# A nanobody against the tRNA-binding domain of methionine–tRNA ligase

The surface this nanobody covers is a patch of strands and loops on the tRNA-binding domain of Escherichia coli methionine–tRNA ligase. It mixes methionine, valine and leucine with basic side chains and glycine-containing loops.

Target sequence: DFAKVDLRVALIENAEFVEGSDKLLRLTLDLGGEKRNVFSGIRSAYPDPQALIGRHTIMVANLAPRKMRFGISEGMVMAAGPGGKDIFLLSPDAGAKPGHQVK

Starting nanobody (VHH): QLQLQESGPGLVKPSETLSLTCTVSGGSVSLALVYWGWIRQPPGKGLEWIGHIDADEYTEYNPSLENRVTISVDTSKNQFSLKLSSVTAADTAVYYCARTNMFTRKIDHRGQGTLVTVSS

Modelled complex:
Amino acid sequence: DFAKVDLRVALIENAEFVEGSDKLLRLTLDLGGEKRNVFSGIRSAYPDPQALIGRHTIMVANLAPRKMRFGISEGMVMAAGPGGKDIFLLSPDAGAKPGHQVK
Amino acid sequence: QLQLQESGPGLVKPSETLSLTCTVSGGSVSLALVYWGWIRQPPGKGLEWIGHIDADEYTEYNPSLENRVTISVDTSKNQFSLKLSSVTAADTAVYYCARTNMFTRKIDHRGQGTLVTVSS
């Protein structure tokens, strides 16, 4: 049911390690004036989270909040690949702006 | 073709920890927008949901079991696991691992199941 999944362009405003986790990064995502805190299991592929800051990516915007031991995750970023170090965040072409809907 | 296969001891002593592994083939435990979970069926009873985990290690557990349940994922082996501590005879059941669609909350793949008997 692709029509039920709300995919949006998001700006990665901040990205940092999660203390106590070797798998998660904490991302602060901007959806065009609305900000989301997202915990994402991409650390193995992005061991330098500072390099993510300023990138645009694709996120699921209509996922129910997930209460985790590190806090509440308010979405999920989309990535391709088989996992491990081969996780590749989806990014839009230049010109896409935070909040743009994926169709 | 995605396949889920349960493995672990079929006999567990009371008060010990029941430990099962689900091996995923033809797909990845890192897949977004699904839950990887455990259900069980005690003899003569209906199915009981135990809990699940997703690719970001978010977990939800059945409130009646949550004090005794840990579900974890091992991406390097493409597996997820169940630990149920302090077992009694009431924990005897066929245990199934399953993949669940995160939006519909319906199971779309399930293993064949493995009987675990709690007995001295």

Numbering runs sequentially along each chain, without an antibody scheme. All structures and outcomes are computed rather than measured, with each effect judged at the predicted interface.

## 1. E57Y

In the starting binder, Glu57 of CDR2 lies against target Lys23 and forms a salt bridge with it. With tyrosine here, predicted affinity increases greatly.

Tyr57 still rests on Lys23 and also reaches target Gly41, while the salt bridge and a backbone hydrogen bond from binder Val73 to Lys23 disappear. The ring's broader packing probably outweighs an ion pair that must compete with water. E57Y is carried forward.

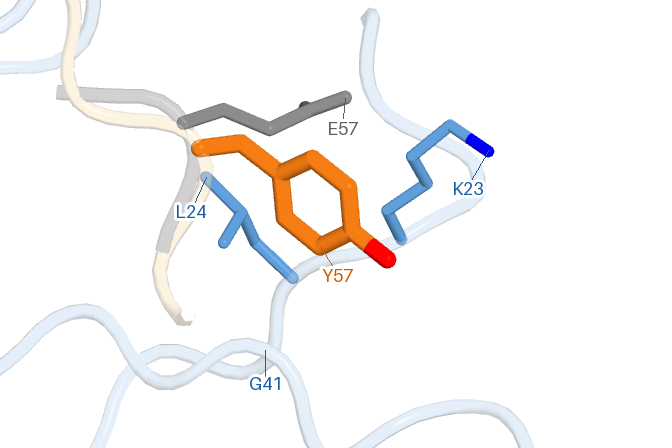
E57Y, with the old side chain in gray, the new one in orange, and target Lys23, Leu24 and Gly41 in blue. These views use one predicted model apiece and draw its polar contacts as dashes; some don't hold up in repeat predictions, and the text doesn't count them.

## 2. N101R

Binder Asn101, in CDR3, has no consistent partner on the target. Arginine leaves predicted affinity about the same.

Arg101 forms a salt bridge with target Asp1, but pairing a long side chain with a chain end may cost as much in flexibility as it returns. Asparagine stays.

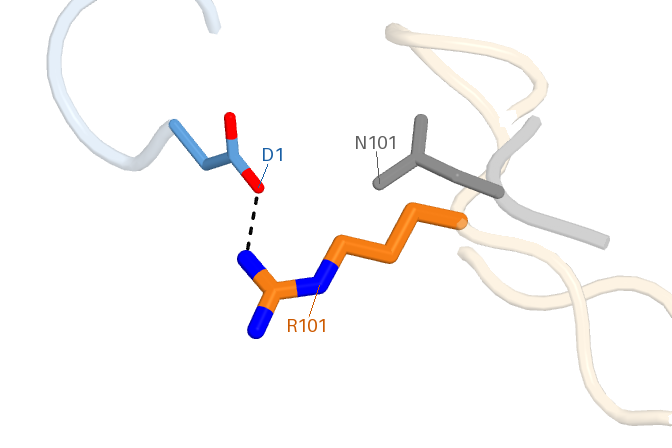
N101R beside target Asp1.

## 3. S28F

In the binder's CDR1, Ser28 hydrogen-bonds to the backbone of target Pro82. Phenylalanine is predicted to make little difference to binding.

The ring leans on Pro82, and binder Ser30 takes over the hydrogen bond to that residue's backbone. This looks like an even exchange, and the substitution is not kept.

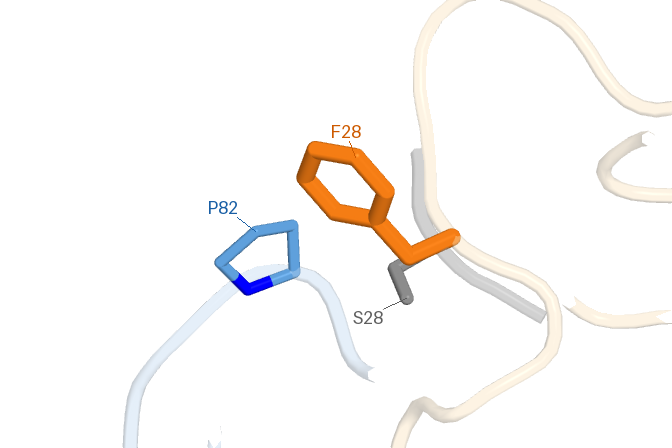
S28F beside target Pro82.

## 4. D56E

Binder Asp56, in CDR2, touches target Ser40 and Arg66, hydrogen-bonds to the Gly41 backbone and forms a salt bridge with Arg66. Lengthening it to glutamate is predicted to weaken binding severely.

Glu56 holds on to Ser40 and Gly41 but loses Arg66, and binder Tyr57 comes off Gly41. Since the charge is unchanged, the likely problem is geometry: the extra methylene seems to prevent one carboxylate from serving both backbone and arginine.

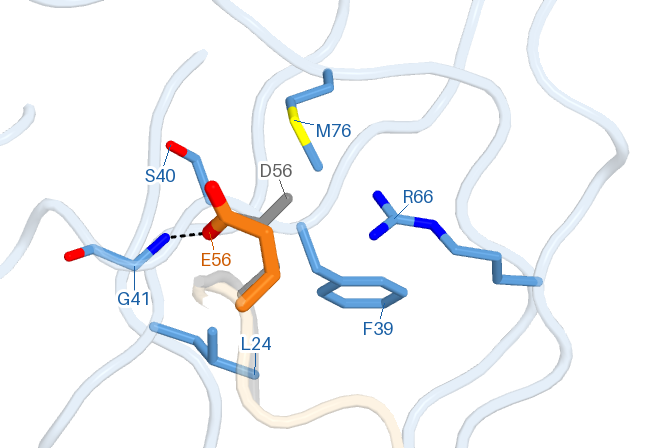
D56E among target residues including Ser40, Gly41 and Arg66.

## 5. Y58G

Tyr58 of the binder's CDR2 lies along target Arg66, Lys67 and Met68. When it becomes glycine, predicted affinity decreases.

Gly58 only grazes Met68. Those long target side chains offer a ring plenty of nonpolar surface, and leaving it uncovered probably accounts for the loss. Glycine may also loosen the loop.

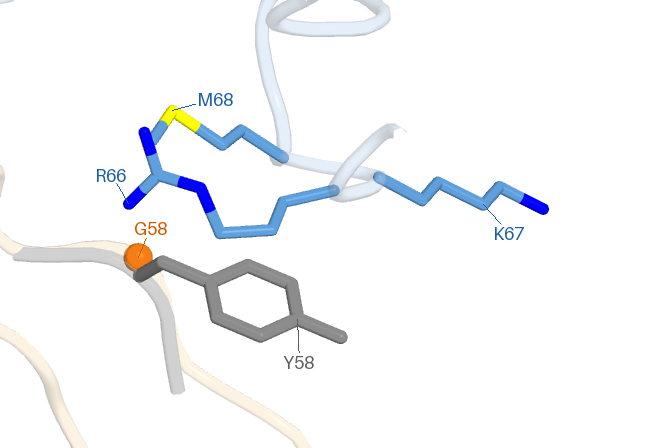
Y58G with target Arg66, Lys67 and Met68.

## 6. Y58F

This candidate removes just the hydroxyl from binder Tyr58, which rests on target Arg66, Lys67 and Met68. Predicted affinity is essentially unchanged.

Phe58 covers the same residues. Together with the glycine result, this suggests that the ring does the work. The best design so far keeps tyrosine.

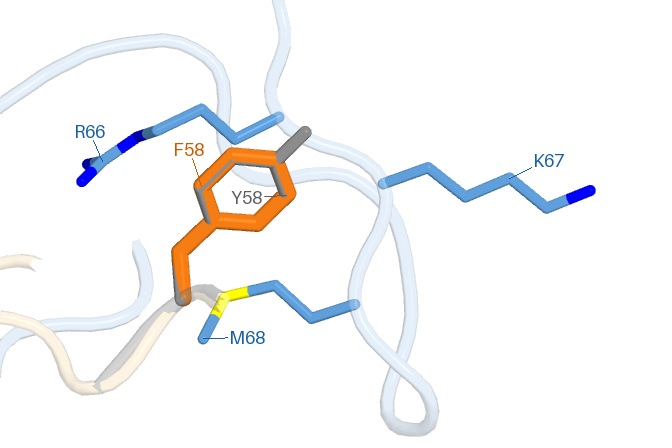
Y58F with target Arg66, Lys67 and Met68.

## 7. L33F

Binder Leu33, in CDR1, sits against the hydrophobic target residues Val60 and Met76. Substituting phenylalanine is predicted to weaken binding.

Phe33 retains both and adds target Met78, but binder Phe103 loses touch with target Asn62. The rigid ring may be too bulky to fit without disturbing the packing of CDR3.

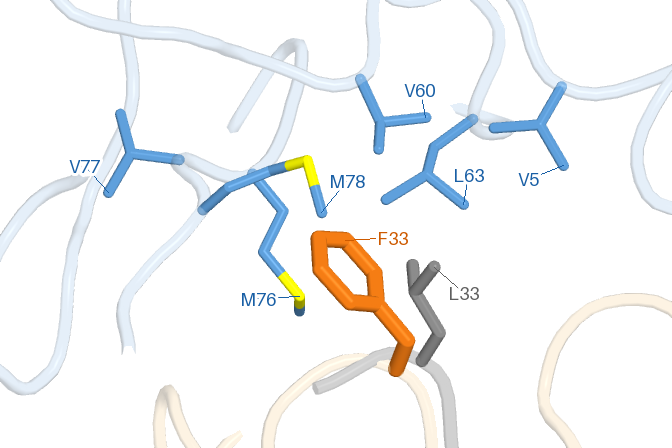
L33F among target residues including Val60, Met76 and Met78.

## 8. D54Y

Asp54, in the binder's CDR2, makes its own salt bridge to target Arg66. With tyrosine in its place, predicted affinity decreases sharply.

Tyr54 settles on target Met76 and the nanobody shifts. Binder Asp56 leaves target Ser40 and pairs with Lys23, while binder Leu33 loses target Val60. The original salt bridge apparently helps hold the whole interface in register.

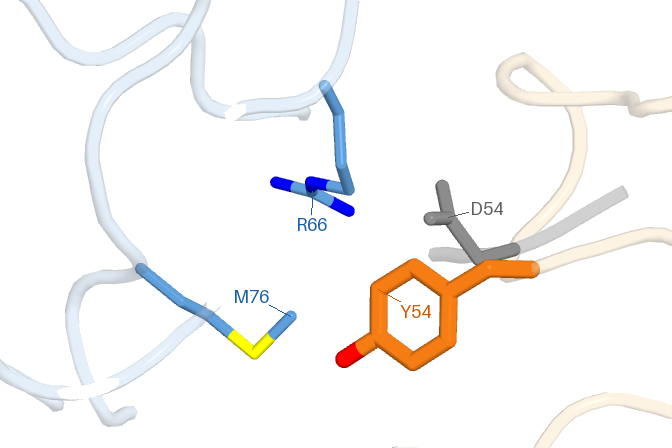
D54Y with target Arg66 and Met76.

## 9. L33R

Here arginine replaces binder Leu33, the residue against target Val60 and Met76. The result is a large decrease in predicted affinity.

Arg33 touches target Val60 and Met78 but gives up Met76. A charge in such nonpolar surroundings probably sheds water without finding a compensating partner. With phenylalanine also disfavored, the site seems to select for both modest size and hydrophobicity.

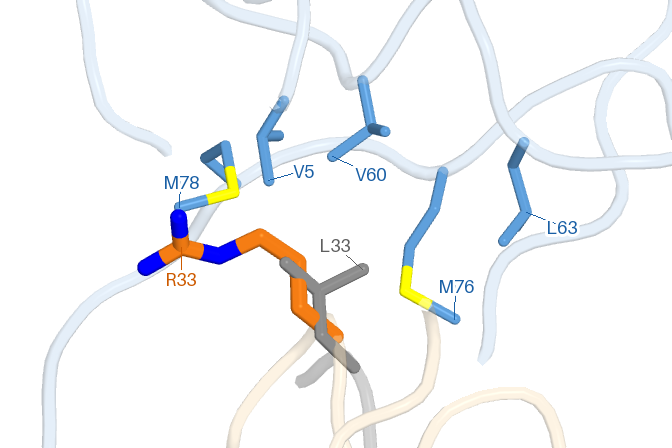
L33R near target Val60, Met76 and Met78.

## 10. F103N

From the binder's CDR3, Phe103 contacts target Val5, Asn62 and Leu63. Changing it to asparagine is predicted to weaken binding.

Asn103 makes only a glancing contact with Val5. A short polar side chain presumably cannot bury the valine and leucine as the ring does, and contacts gained in CDR1 do not make up the difference.

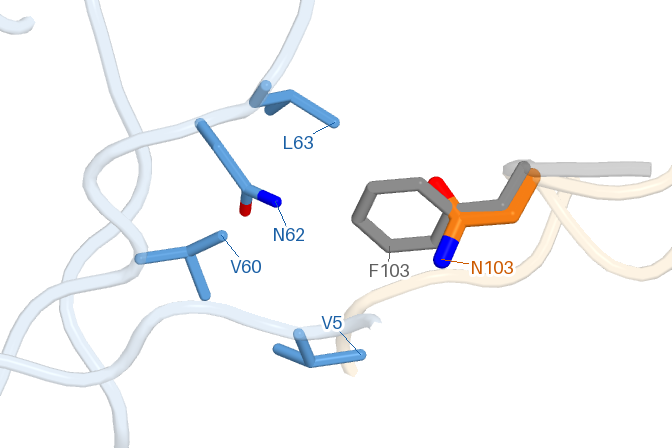
F103N with target Val5, Val60, Asn62 and Leu63.

## 11. D56R

This substitution reverses the charge of binder Asp56, the partner of target Ser40, Gly41 and Arg66. Predicted affinity decreases steeply.

Arg56 lies on target Met76 with its positive charge close to Arg66, and binder Asp54 loses its salt bridge to that arginine too. Repulsion probably contributes, although glutamate also fares badly here, so losing aspartate's particular fit may be damaging enough.

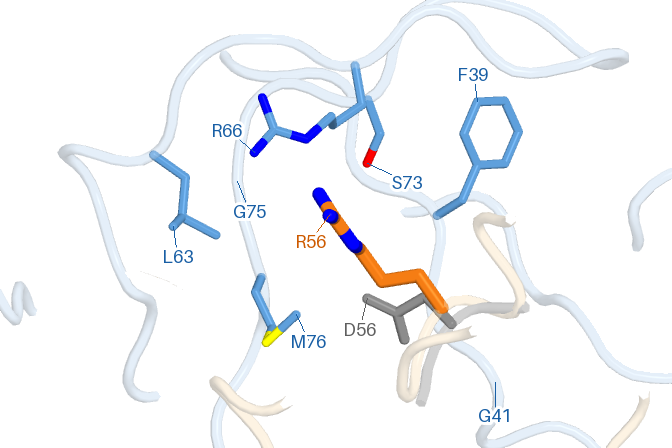
D56R among target residues including Gly41, Arg66 and Met76.

## 12. F103W

Binder Phe103, on target Val5, Asn62 and Leu63, is enlarged to tryptophan. Predicted affinity holds roughly steady.

Trp103 has the same partners, while binder Met102 slips off target Met76. The patch appears to accept either aromatic ring with no net reward for extra size, so phenylalanine remains.

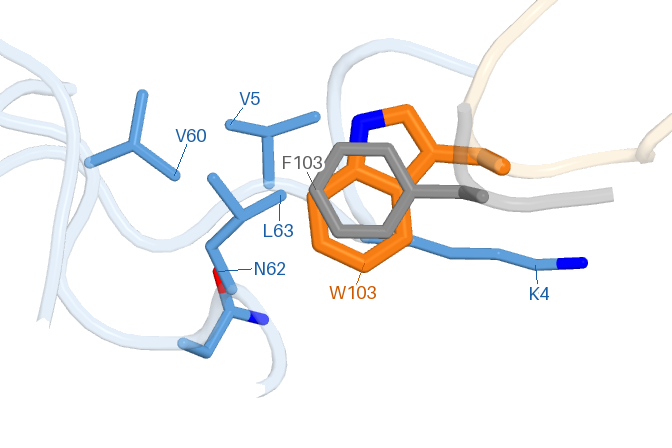
F103W near target Val5, Asn62 and Leu63.

## 13. A55L

Binder Ala55 sits between the two CDR2 aspartates and just brushes target Gly41. Leucine is predicted to strengthen binding slightly.

Leu55 reaches target Met76, and the other contacts are undisturbed. The gain probably comes from burying a little more of the methionine. A55L joins E57Y in the best design so far.

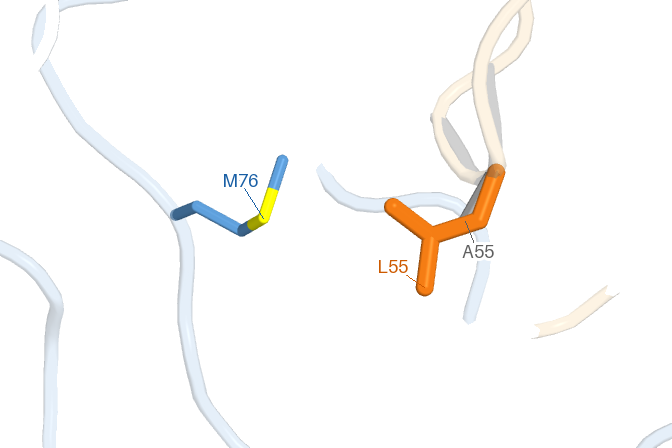
A55L beside target Met76.

## 14. Y57E

With Leu55 in place, binder Tyr57, which contacts target Lys23 and Gly41, returns to glutamate. Predicted affinity decreases.

The salt bridge to Lys23 comes back, as does the hydrogen bond from binder Val73, but the Gly41 contact goes. Packing again seems to be worth more here than these polar interactions, and tyrosine stays.

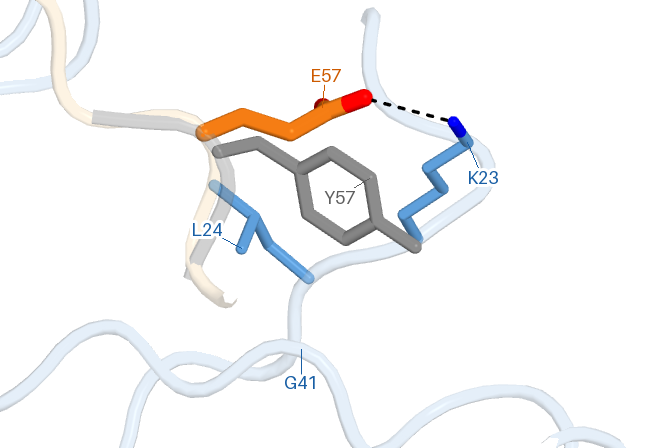
Y57E with target Lys23, Leu24 and Gly41.

## 15. S30H

Ser30, in the binder's CDR1, only skims target Pro82 and Gly83. Histidine brings a small increase in predicted affinity.

His30 lies against target Gly83 and Ile87. Its ring plausibly fills space along this loop that serine is too short to occupy. S30H is carried forward with A55L and E57Y.

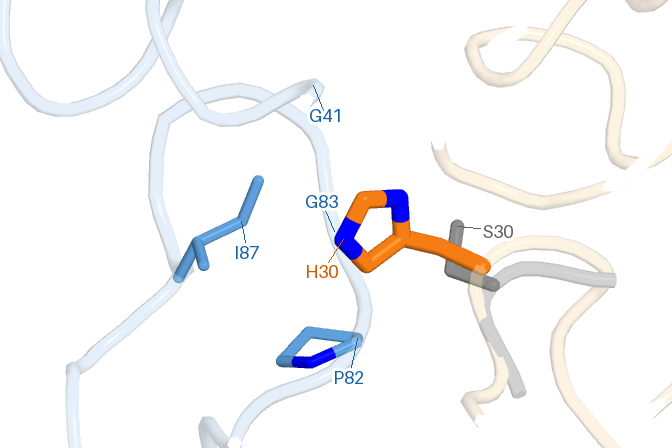
S30H near target Pro82, Gly83 and Ile87.

## 16. N101R

Binder Asn101 still lacks a steady contact, and arginine is now tried alongside His30 and Leu55. There is no appreciable change in predicted affinity.

Arg101 again pairs with target Asp1. Binder Phe103 gains target Val60, but binder His30 and Met102 lose target Gly83 and Leu63, respectively. The salt bridge seems to offer little net benefit in either background, and the substitution is set aside.

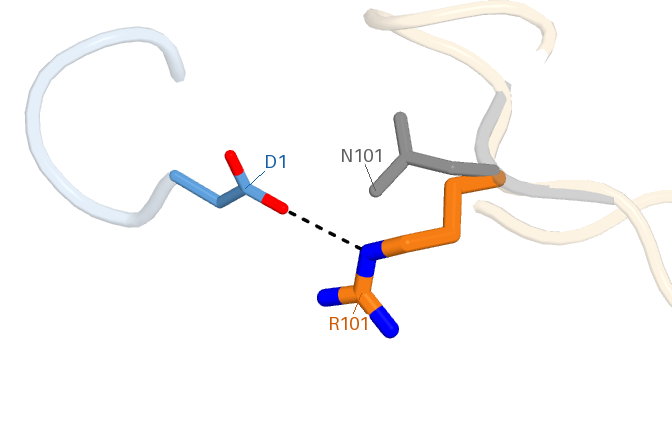
N101R with target Asp1.

## 17. Y57E

Glutamate replaces binder Tyr57, still resting on target Lys23 and Gly41, in the design that now includes His30. The change is predicted to weaken binding.

Glu57 and binder Val73 recover their polar bonds to Lys23, at the expense of the Gly41 contact. The preference for tyrosine thus appears to be local, persisting through the changes at binder positions 30 and 55.

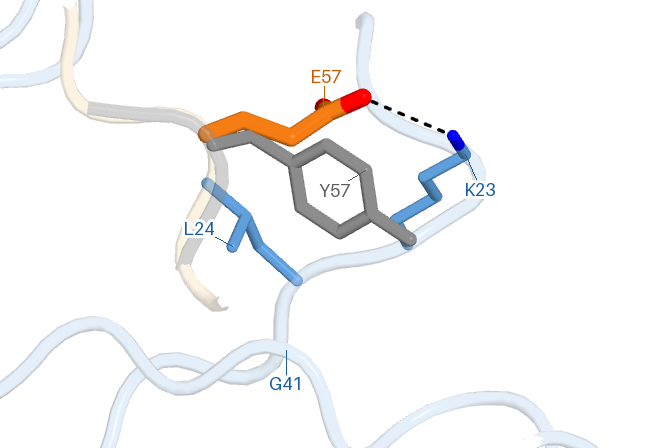
Y57E beside target Lys23, Leu24 and Gly41.

## The best design and what the target wants

The best design overall carries S30H, A55L and E57Y. Its interface is modelled with confidence, and its predicted affinity is far above that of the starting nanobody, with E57Y the largest step.

Final sequence: QLQLQESGPGLVKPSETLSLTCTVSGGSVHLALVYWGWIRQPPGKGLEWIGHIDLDYYTEYNPSLENRVTISVDTSKNQFSLKLSSVTAADTAVYYCARTNMFTRKIDHRGQGTLVTVSS

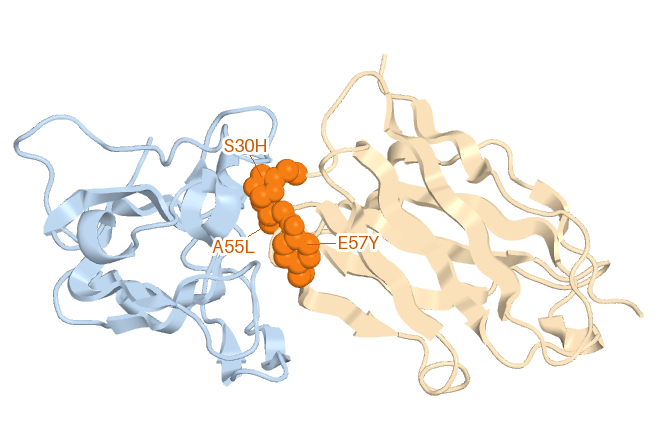
The final complex, with the target in pale blue, the binder in pale orange, and the S30H, A55L and E57Y side chains as orange spheres.

The predictions favor a binder whose CDR2 holds target Arg66 with aspartates at positions 54 and 56, the latter also bonding to the target's Gly41 backbone. Beside them they favor rings: tyrosine at 57 against target Lys23 and Gly41, and tyrosine or phenylalanine at 58 along target Arg66 to Met68.

On the hydrophobic surface, they favor leucine at binder position 33 against target Val60 and Met76, and phenylalanine or tryptophan at 103 over target Val5, Asn62 and Leu63. Smaller predicted gains come from extending side chains that scarcely reach the target, as binder Leu55 and His30 do.

The changes to avoid in the binder, by these predictions, are lengthening Asp56 or reversing its charge, trading Asp54 for a bulky ring, putting a ring or positive charge at 33, and removing the rings at 57, 58 or 103. A salt bridge is no automatic gain: those to target Arg66 appear central, whereas one to target Asp1 adds little and one to target Lys23 is outdone by aromatic packing.